Side chains at the interface of a shikimate kinase minibinder

A proline in a helix near the C-terminus is the landmark of this site on shikimate kinase from Stomatobaculum. A leucine and a phenylalanine lie close to it, and the edge of a beta strand runs nearby. The binder is an 89-residue miniprotein. All structures and binding changes described here are a computational model's predictions, not observations.

Target sequence: MSVDATSAAVRHRLKQHLFLIGFMGSGKSTVASTLSAALGLPALDSDACLEQELGCSIADFFSREGEQAFRDRETEFLRNLRGQSPCLISCGGGMALRSENRALMRLLGPVIYLTATPETVFSRIGTDTARPLLKDKKTPADIAAMMQARLPLYEDAASLKIATDHLSPAEITNELIRLLQPFLSGDESR

Starting binder sequence: DPDDRIYRLRLRFDRAGRLLSARLRAPDGEVEEAEGPRADELLERLIEGSGQLRYFYEERRRGEEVDARIDRETMRILLAEVKLHPEAQ

The two are predicted to dock like this:
Amino acid sequence: MSVDATSAAVRHRLKQHLFLIGFMGSGKSTVASTLSAALGLPALDSDACLEQELGCSIADFFSREGEQAFRDRETEFLRNLRGQSPCLISCGGGMALRSENRALMRLLGPVIYLTATPETVFSRIGTDTARPLLKDKKTPADIAAMMQARLPLYEDAASLKIATDHLSPAEITNELIRLLQPFLSGDESR
Amino acid sequence: DPDDRIYRLRLRFDRAGRLLSARLRAPDGEVEEAEGPRADELLERLIEGSGQLRYFYEERRRGEEVDARIDRETMRILLAEVKLHPEAQ
């Protein structure tokens, strides 16, 4: 089956949302763009949506209201997806931290965990000339520790787990379209 | 024990889409490993009762390693990890 025919089949059978989770630098934004284009499915970035709703940056919101208030808004974002037409949601890195959020995501649709090695993440973050965590001395070991802490939570949420280290965004998208088919709602065959 | 409720299945495919090997850990902890035609036989037994698994593995996998956690009672895939296997490139 050609890629175009497979994409159409997935789009036709997709009755739920799709979620992308993963650590920063795992390729979520790039894959979200290519997968959205391939499926003809609207994409949402959860952090961007929340910043628009809050009227300020997430960093400013943390400073004013605290982390737990922001995590409450993440949970509410997921609750508000109920009843909406299917979207591809690129999740902020903290979305999967709460068990309630992981349960909501699994109820709302397939969850795709994009992985990358700490070395790949370090390399990708290091190319971000916009800044700014320069006072944060992030080494590959620091990144590995942060990723290790989140690994079991991401795995608890996910239906699919795929490494981005050696695949282009287009290749990842093609593989995801093929891999998603068994996880689509409405497919009743065993 | 959560492991009492899952199969763990690891499959490796070459770049032509042929199954090279399969490793199955049953919920009781027993492990069966197979290569070549015996791997095909092992996989066929496992997917005989599951349309989801059949569909998942009948698509040609090229140069992939797949590690799947499968619910023993429903035979549905709980989590699939897909990796490009260097040997299969």

The proline is target P182, and its neighbours are L179 and F183. The binder's second helix lies against this patch, while binder A80 and V82, in its fifth strand, form backbone hydrogen bonds with target S159 and K161. Each trial alters the best design so far and is compared with it.

1. Q: Binder Y55, in the second helix, rests against target Q181 and P182, and binder L79, in the fifth strand, nestles among target E155, A158, S159 and L160. What does Y55L+L79H do?

A: It ranks far worse, and the starting design stays. The model finds no reliable placement for the variant. Losing the tyrosine ring or putting a polar ring in place of the leucine could each be responsible.

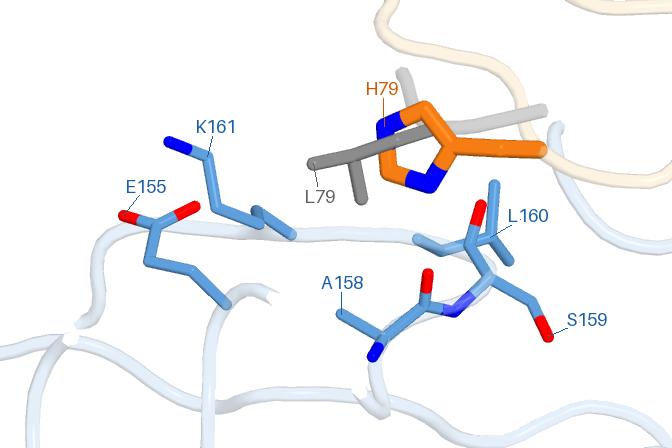
Binder change L79H is shown with the old side chain in gray, the new one in orange, and target E155, A158, S159, L160 and K161 in blue. Here and below, any dashes link polar atoms that lie close in one sampled model; the discussion ignores those that don't recur across predictions.

2. Q: Binder E87 sits in a loop and has no lasting contact with the target. Does E87P matter?

A: It is predicted to be helpful and is carried forward. The proline makes no lasting contact either, so contacts do not explain the gain. It may stiffen the binder's tail.

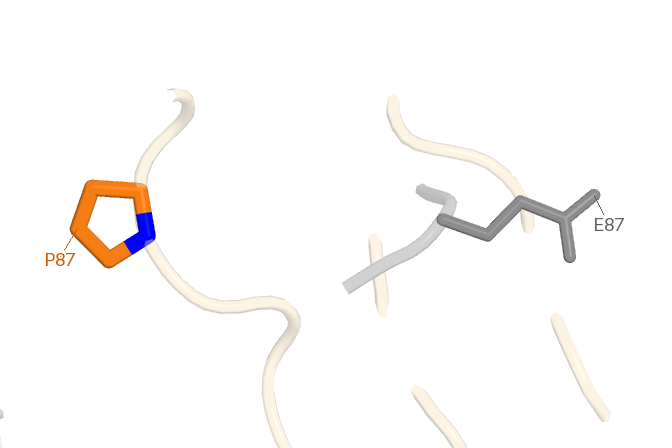
Binder change E87P is shown with the old binder laid onto the new pose and no target residue near enough to draw.

3. Q: Binder Y55 now hydrogen-bonds to target Q181 as well as leaning on Q181 and P182. Binder E81, in the fifth strand, forms a salt bridge with target K161. How does Y55R+E81D fare?

A: The pair is computed to be very unfavorable and is dropped. No dependable complex emerges. The shorter aspartate may fail to reach the lysine, or arginine may be a poor substitute for the ring.

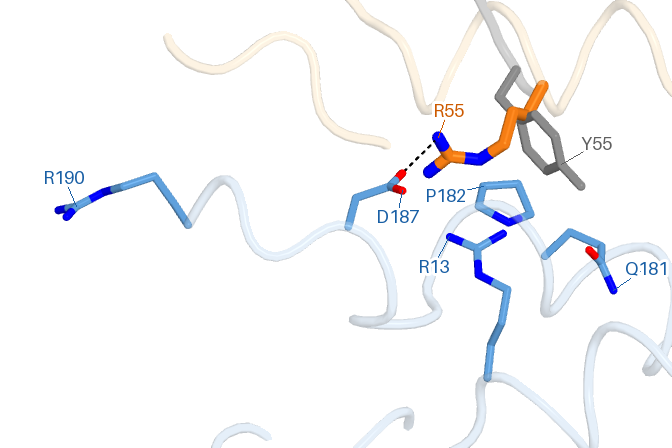
Binder change Y55R is shown with target R13, Q181, P182, D187 and R190.

4. Q: What if Y55R comes alone, replacing the ring beside target Q181 and P182 while binder E81 stays?

A: Again the variant ranks far worse and is set aside, with its position on the target uncertain. In this background, Y55R is enough to do the damage without E81D.

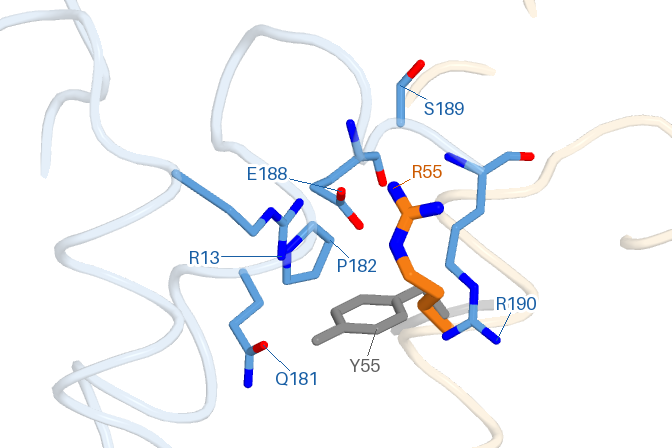
Binder change Y55R, laid onto the earlier design's pose, is shown with target R13, Q181, P182, E188, S189 and R190.

5. Q: Binder I77, in a loop, touches target F183. What follows from I77V, which removes a single carbon?

A: The modelled interaction gets much weaker, so isoleucine stays. Valine still touches F183, but the hydrogen bond from binder Y55 to target Q181 disappears. A small shift in seating is possible, though the contacts hardly account for so large a loss.

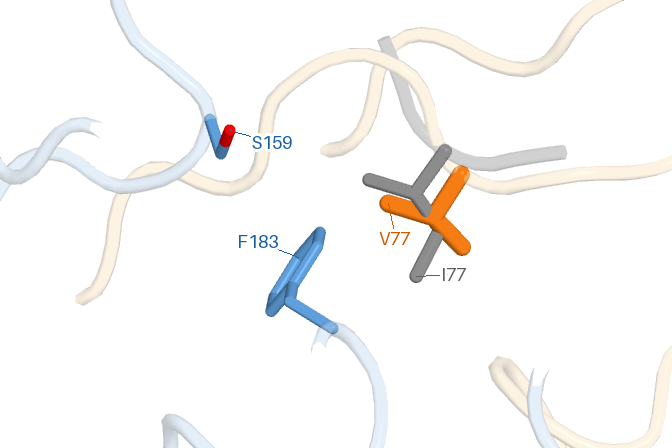
Binder change I77V is shown with target S159 and F183.

6. Q: Binder E59, in the second helix, hydrogen-bonds through its backbone to target R178. What is the effect of E59A?

A: It is predicted to diminish binding greatly and is not kept. The model cannot settle on a bound arrangement. Alanine has the same backbone, so that bond alone does not explain the result; the lost negative charge may matter in this setting.

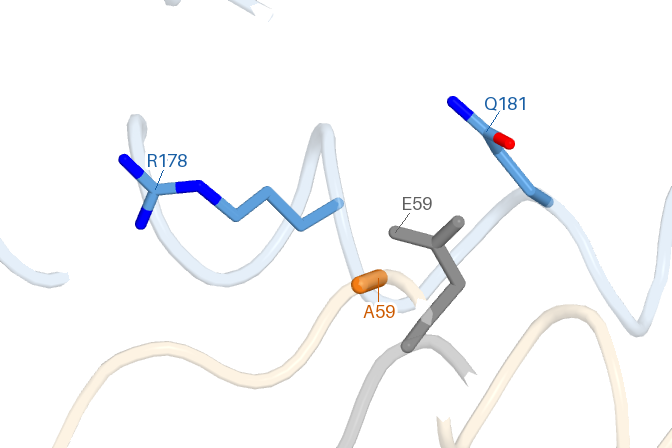
Binder change E59A is shown with target R178 and Q181.

7. Q: Binder F56, in the second helix, presses against target L179, P182 and F183, while binder L78, in the fifth strand, only grazes target A158 and S159. What about F56V+L78T?

A: This is predicted to be very harmful, and both changes are discarded. There is no trustworthy structure to inspect. Valine probably cannot cover the hydrophobic patch as phenylalanine does, but L78T may share the blame.

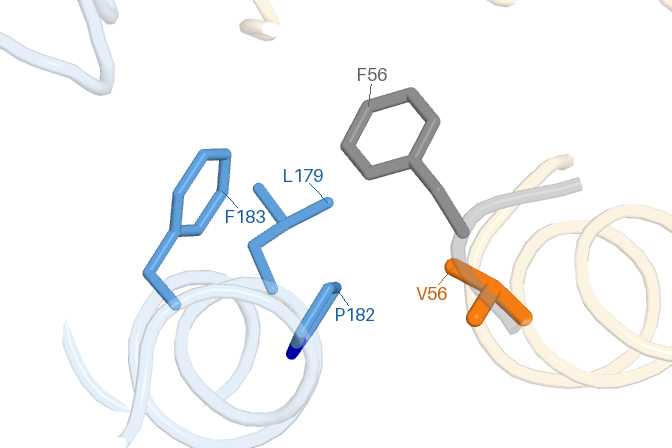
Binder change F56V, laid onto the earlier design's pose, is shown with target L179, P182 and F183.

8. Q: Binder Y55 meets target Q181 and P182, and the backbone of binder E59 meets target R178. What happens with Y55R+E59A together?

A: The combination ranks better and becomes the best design so far, although each change alone ranks far worse. Binder R55 lies against target P182 and forms a salt bridge with D187, while binder A59 just brushes target R178 and L179. Binder F56 gains contact with target L160, binder P87 reaches target L167, and binder E64 no longer sits near the like charge of target E175. Perhaps E59 ties up an arginine one helical turn away, and removing it frees R55 to make a contact that more than repays the loss.

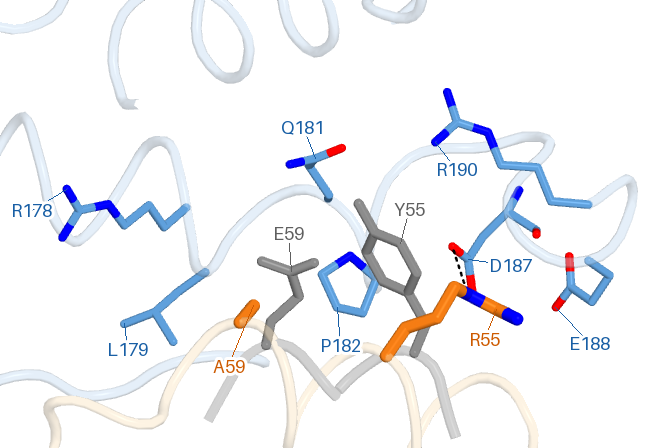
Binder changes Y55R+E59A are shown with target R178, L179, Q181, P182, D187, E188 and R190.

9. Q: Binder L78 skims target A158 and S159, and binder L79 fits against target E155, A158, S159 and L160. How does the strand respond to L78T+L79S?

A: The variant ranks far worse and is dropped. Its placement is unreliable. Two small polar side chains presumably bury less surface than two leucines, and L79 has more contact to lose, but this trial cannot separate them.

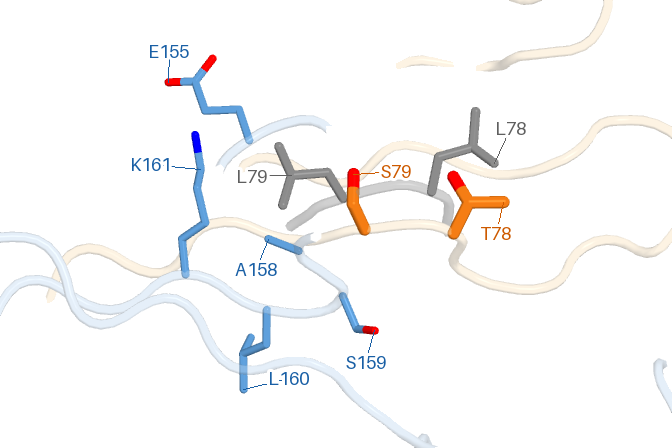
Binder changes L78T+L79S are shown with target E155, A158, S159, L160 and K161.

10. Q: Binder R55 touches target P182 and pairs with D187, and binder P86, in a loop, rests on target H166. What comes of R55K+P86I?

A: It is computed to be strongly unfavorable, and neither change is kept. No convincing complex is modelled. Lysine keeps the charge but lacks arginine's broad hydrogen-bonding group, and isoleucine loosens a backbone that proline restrains. Either could matter.

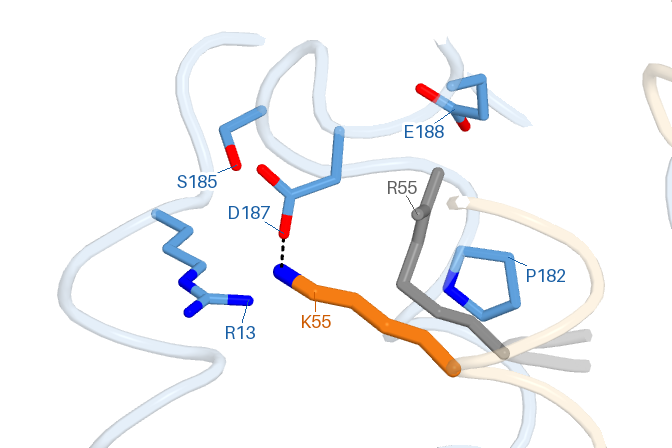
Binder change R55K is shown with target R13, P182, S185, D187 and E188.

11. Q: Binder G63, in the loop after the second helix, makes no consistent contact with the target. What does G63V do?

A: It is predicted to boost binding greatly and joins the best design so far. The valine reaches target L179. Binder A59 also settles against target R178 and L179, and binder R55 against target E188. The likely reason is that valine extends the hydrophobic cover over L179 and helps seat the adjoining helix.

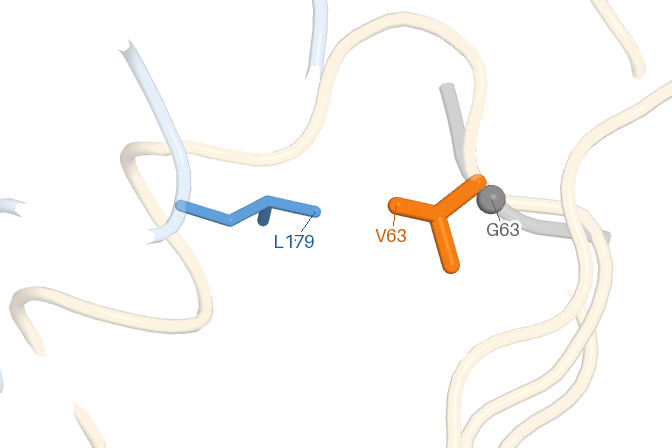
Binder change G63V is shown with target L179.

12. Q: Binder R55 now lies along target P182 and E188 and hydrogen-bonds to the E188 backbone. What if R55Y restores the tyrosine?

A: The modelled interaction gets weaker, so arginine stays. Tyrosine contacts target Q181 and P182 and hydrogen-bonds to target R13. However, binder A59 loses touch with target L179, and binder R61 loses a salt bridge to target E175. With alanine at 59, arginine seems to seat the helix better, in keeping with trials 6 and 8.

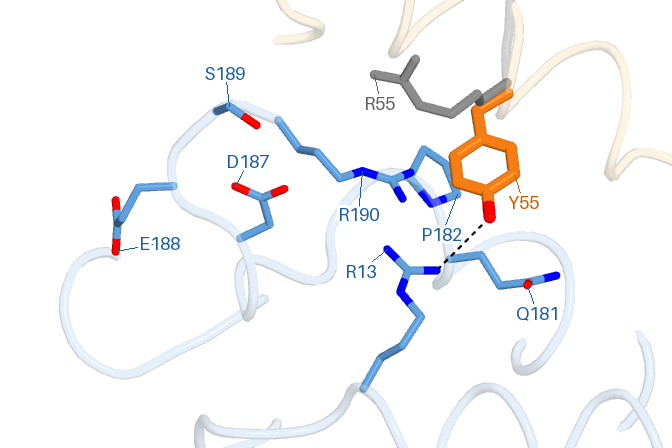
Binder change R55Y is shown with target R13, Q181, P182 and D187 through R190.

13. Q: In the fifth strand, binder L78 lightly touches target A158 and S159, and binder L84 sits against target L167 and E175. How does L78N+L84G rank?

A: It ranks far worse, and both leucines remain. The bound position is uncertain. Glycine removes the side chain that meets L167 and tends to destabilize strands, which makes it a plausible cause, though L78N is not tested alone.

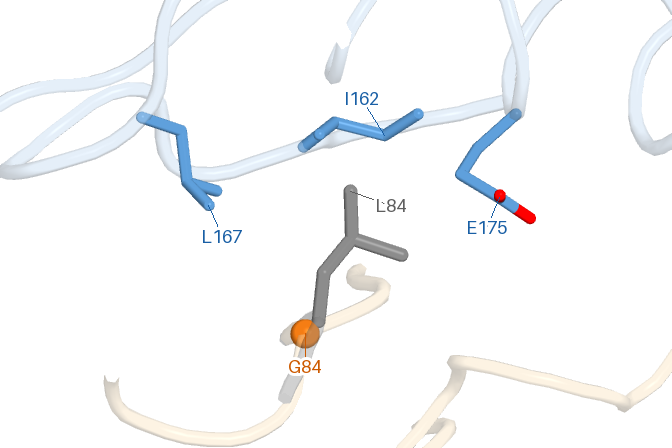
Binder change L84G, laid onto the earlier design's pose, is shown with target I162, L167 and E175.

14. Q: Binder L79 still contacts target E155, A158, S159 and L160. What happens with L79N, a polar residue of similar size?

A: The change is predicted to be very harmful and is rejected. Asparagine keeps only the S159 contact. The salt bridges from binder R69 to target E155 and from binder R61 to target E175 vanish, as does binder R55's packing against target E188. This suggests that a nonpolar side chain here anchors the wider interface, which also fits trials 1 and 9.

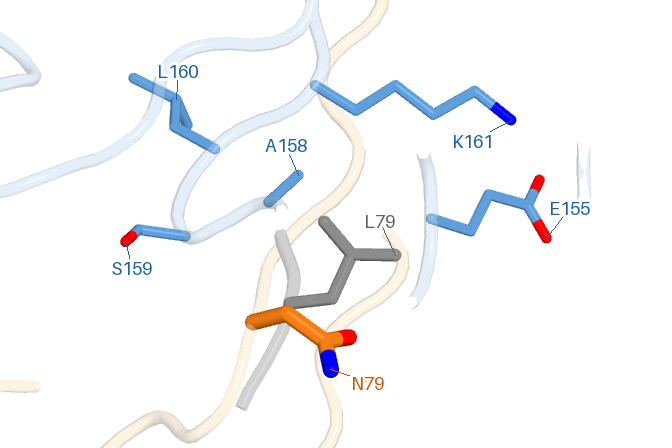
Binder change L79N is shown with target E155, A158, S159, L160 and K161.

15. Q: Binder D4, in a loop near the N-terminus, has no stable contact with the target. What is the effect of D4L?

A: The ranking is about the same, and the change is not carried forward. Leucine finds no stable contact either, which probably explains the indifference.

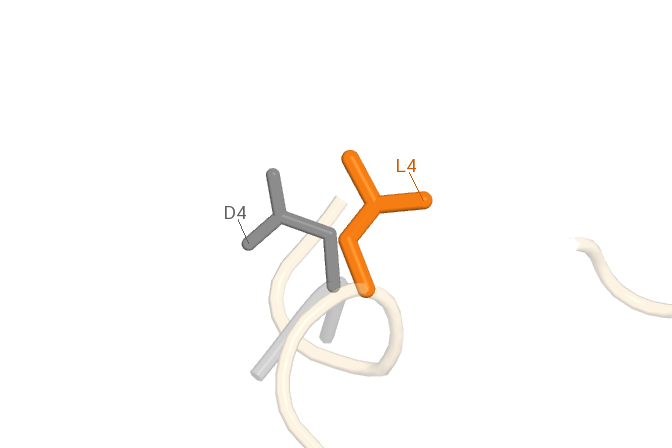
Binder change D4L is shown with no target residue near enough to draw.

16. Q: Binder P86, in the C-terminal loop, now makes only glancing contact with target L167. What about P86S?

A: It is predicted to be harmless but no real help, so proline stays. Serine grazes L167 in the same way. Proline thus seems dispensable in this background, which hints that the loss in trial 10 comes from the lysine or from isoleucine's bulk.

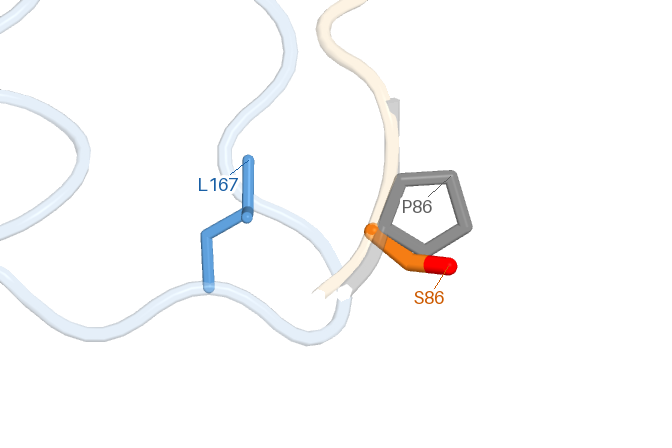
Binder change P86S is shown with target L167.

The best design overall carries Y55R+E59A+G63V+E87P. It ranks far better than the start, and its interface is modelled with confidence.

Final binder sequence: DPDDRIYRLRLRFDRAGRLLSARLRAPDGEVEEAEGPRADELLERLIEGSGQLRRFYEARRRVEEVDARIDRETMRILLAEVKLHPPAQ

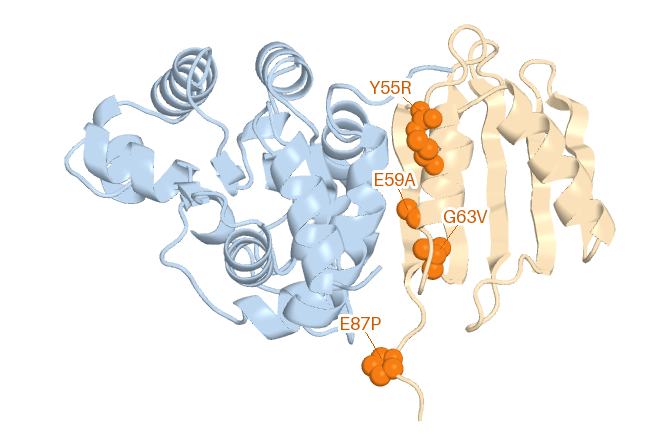
The whole final complex is shown with the target in pale blue, the binder in pale orange, and the side chains that differ from the start as orange spheres.

What does this target want from a binder? The predictions favor nonpolar cover over target L179, P182 and F183, supplied here by binder F56, V63 and I77. They also favor a strand whose backbone, at binder A80 and V82, pairs with target S159, K161 and A163, flanked by binder L79 near target L160 and binder L84 near target L167. Single changes support V63, I77 and L79, whereas the case for F56 and L84 rests on contacts and paired changes.

Around this core, the favored design matches charges: binder R61, R62 and R69 meet target E175, E171 and E155, respectively, and binder E81 meets target K161. Binder R55, reaching across target P182 to E188, is favored together with a small alanine at 59. The predictions argue against making either of those two changes without the other, shortening binder I77, or putting a polar side chain at binder position 79.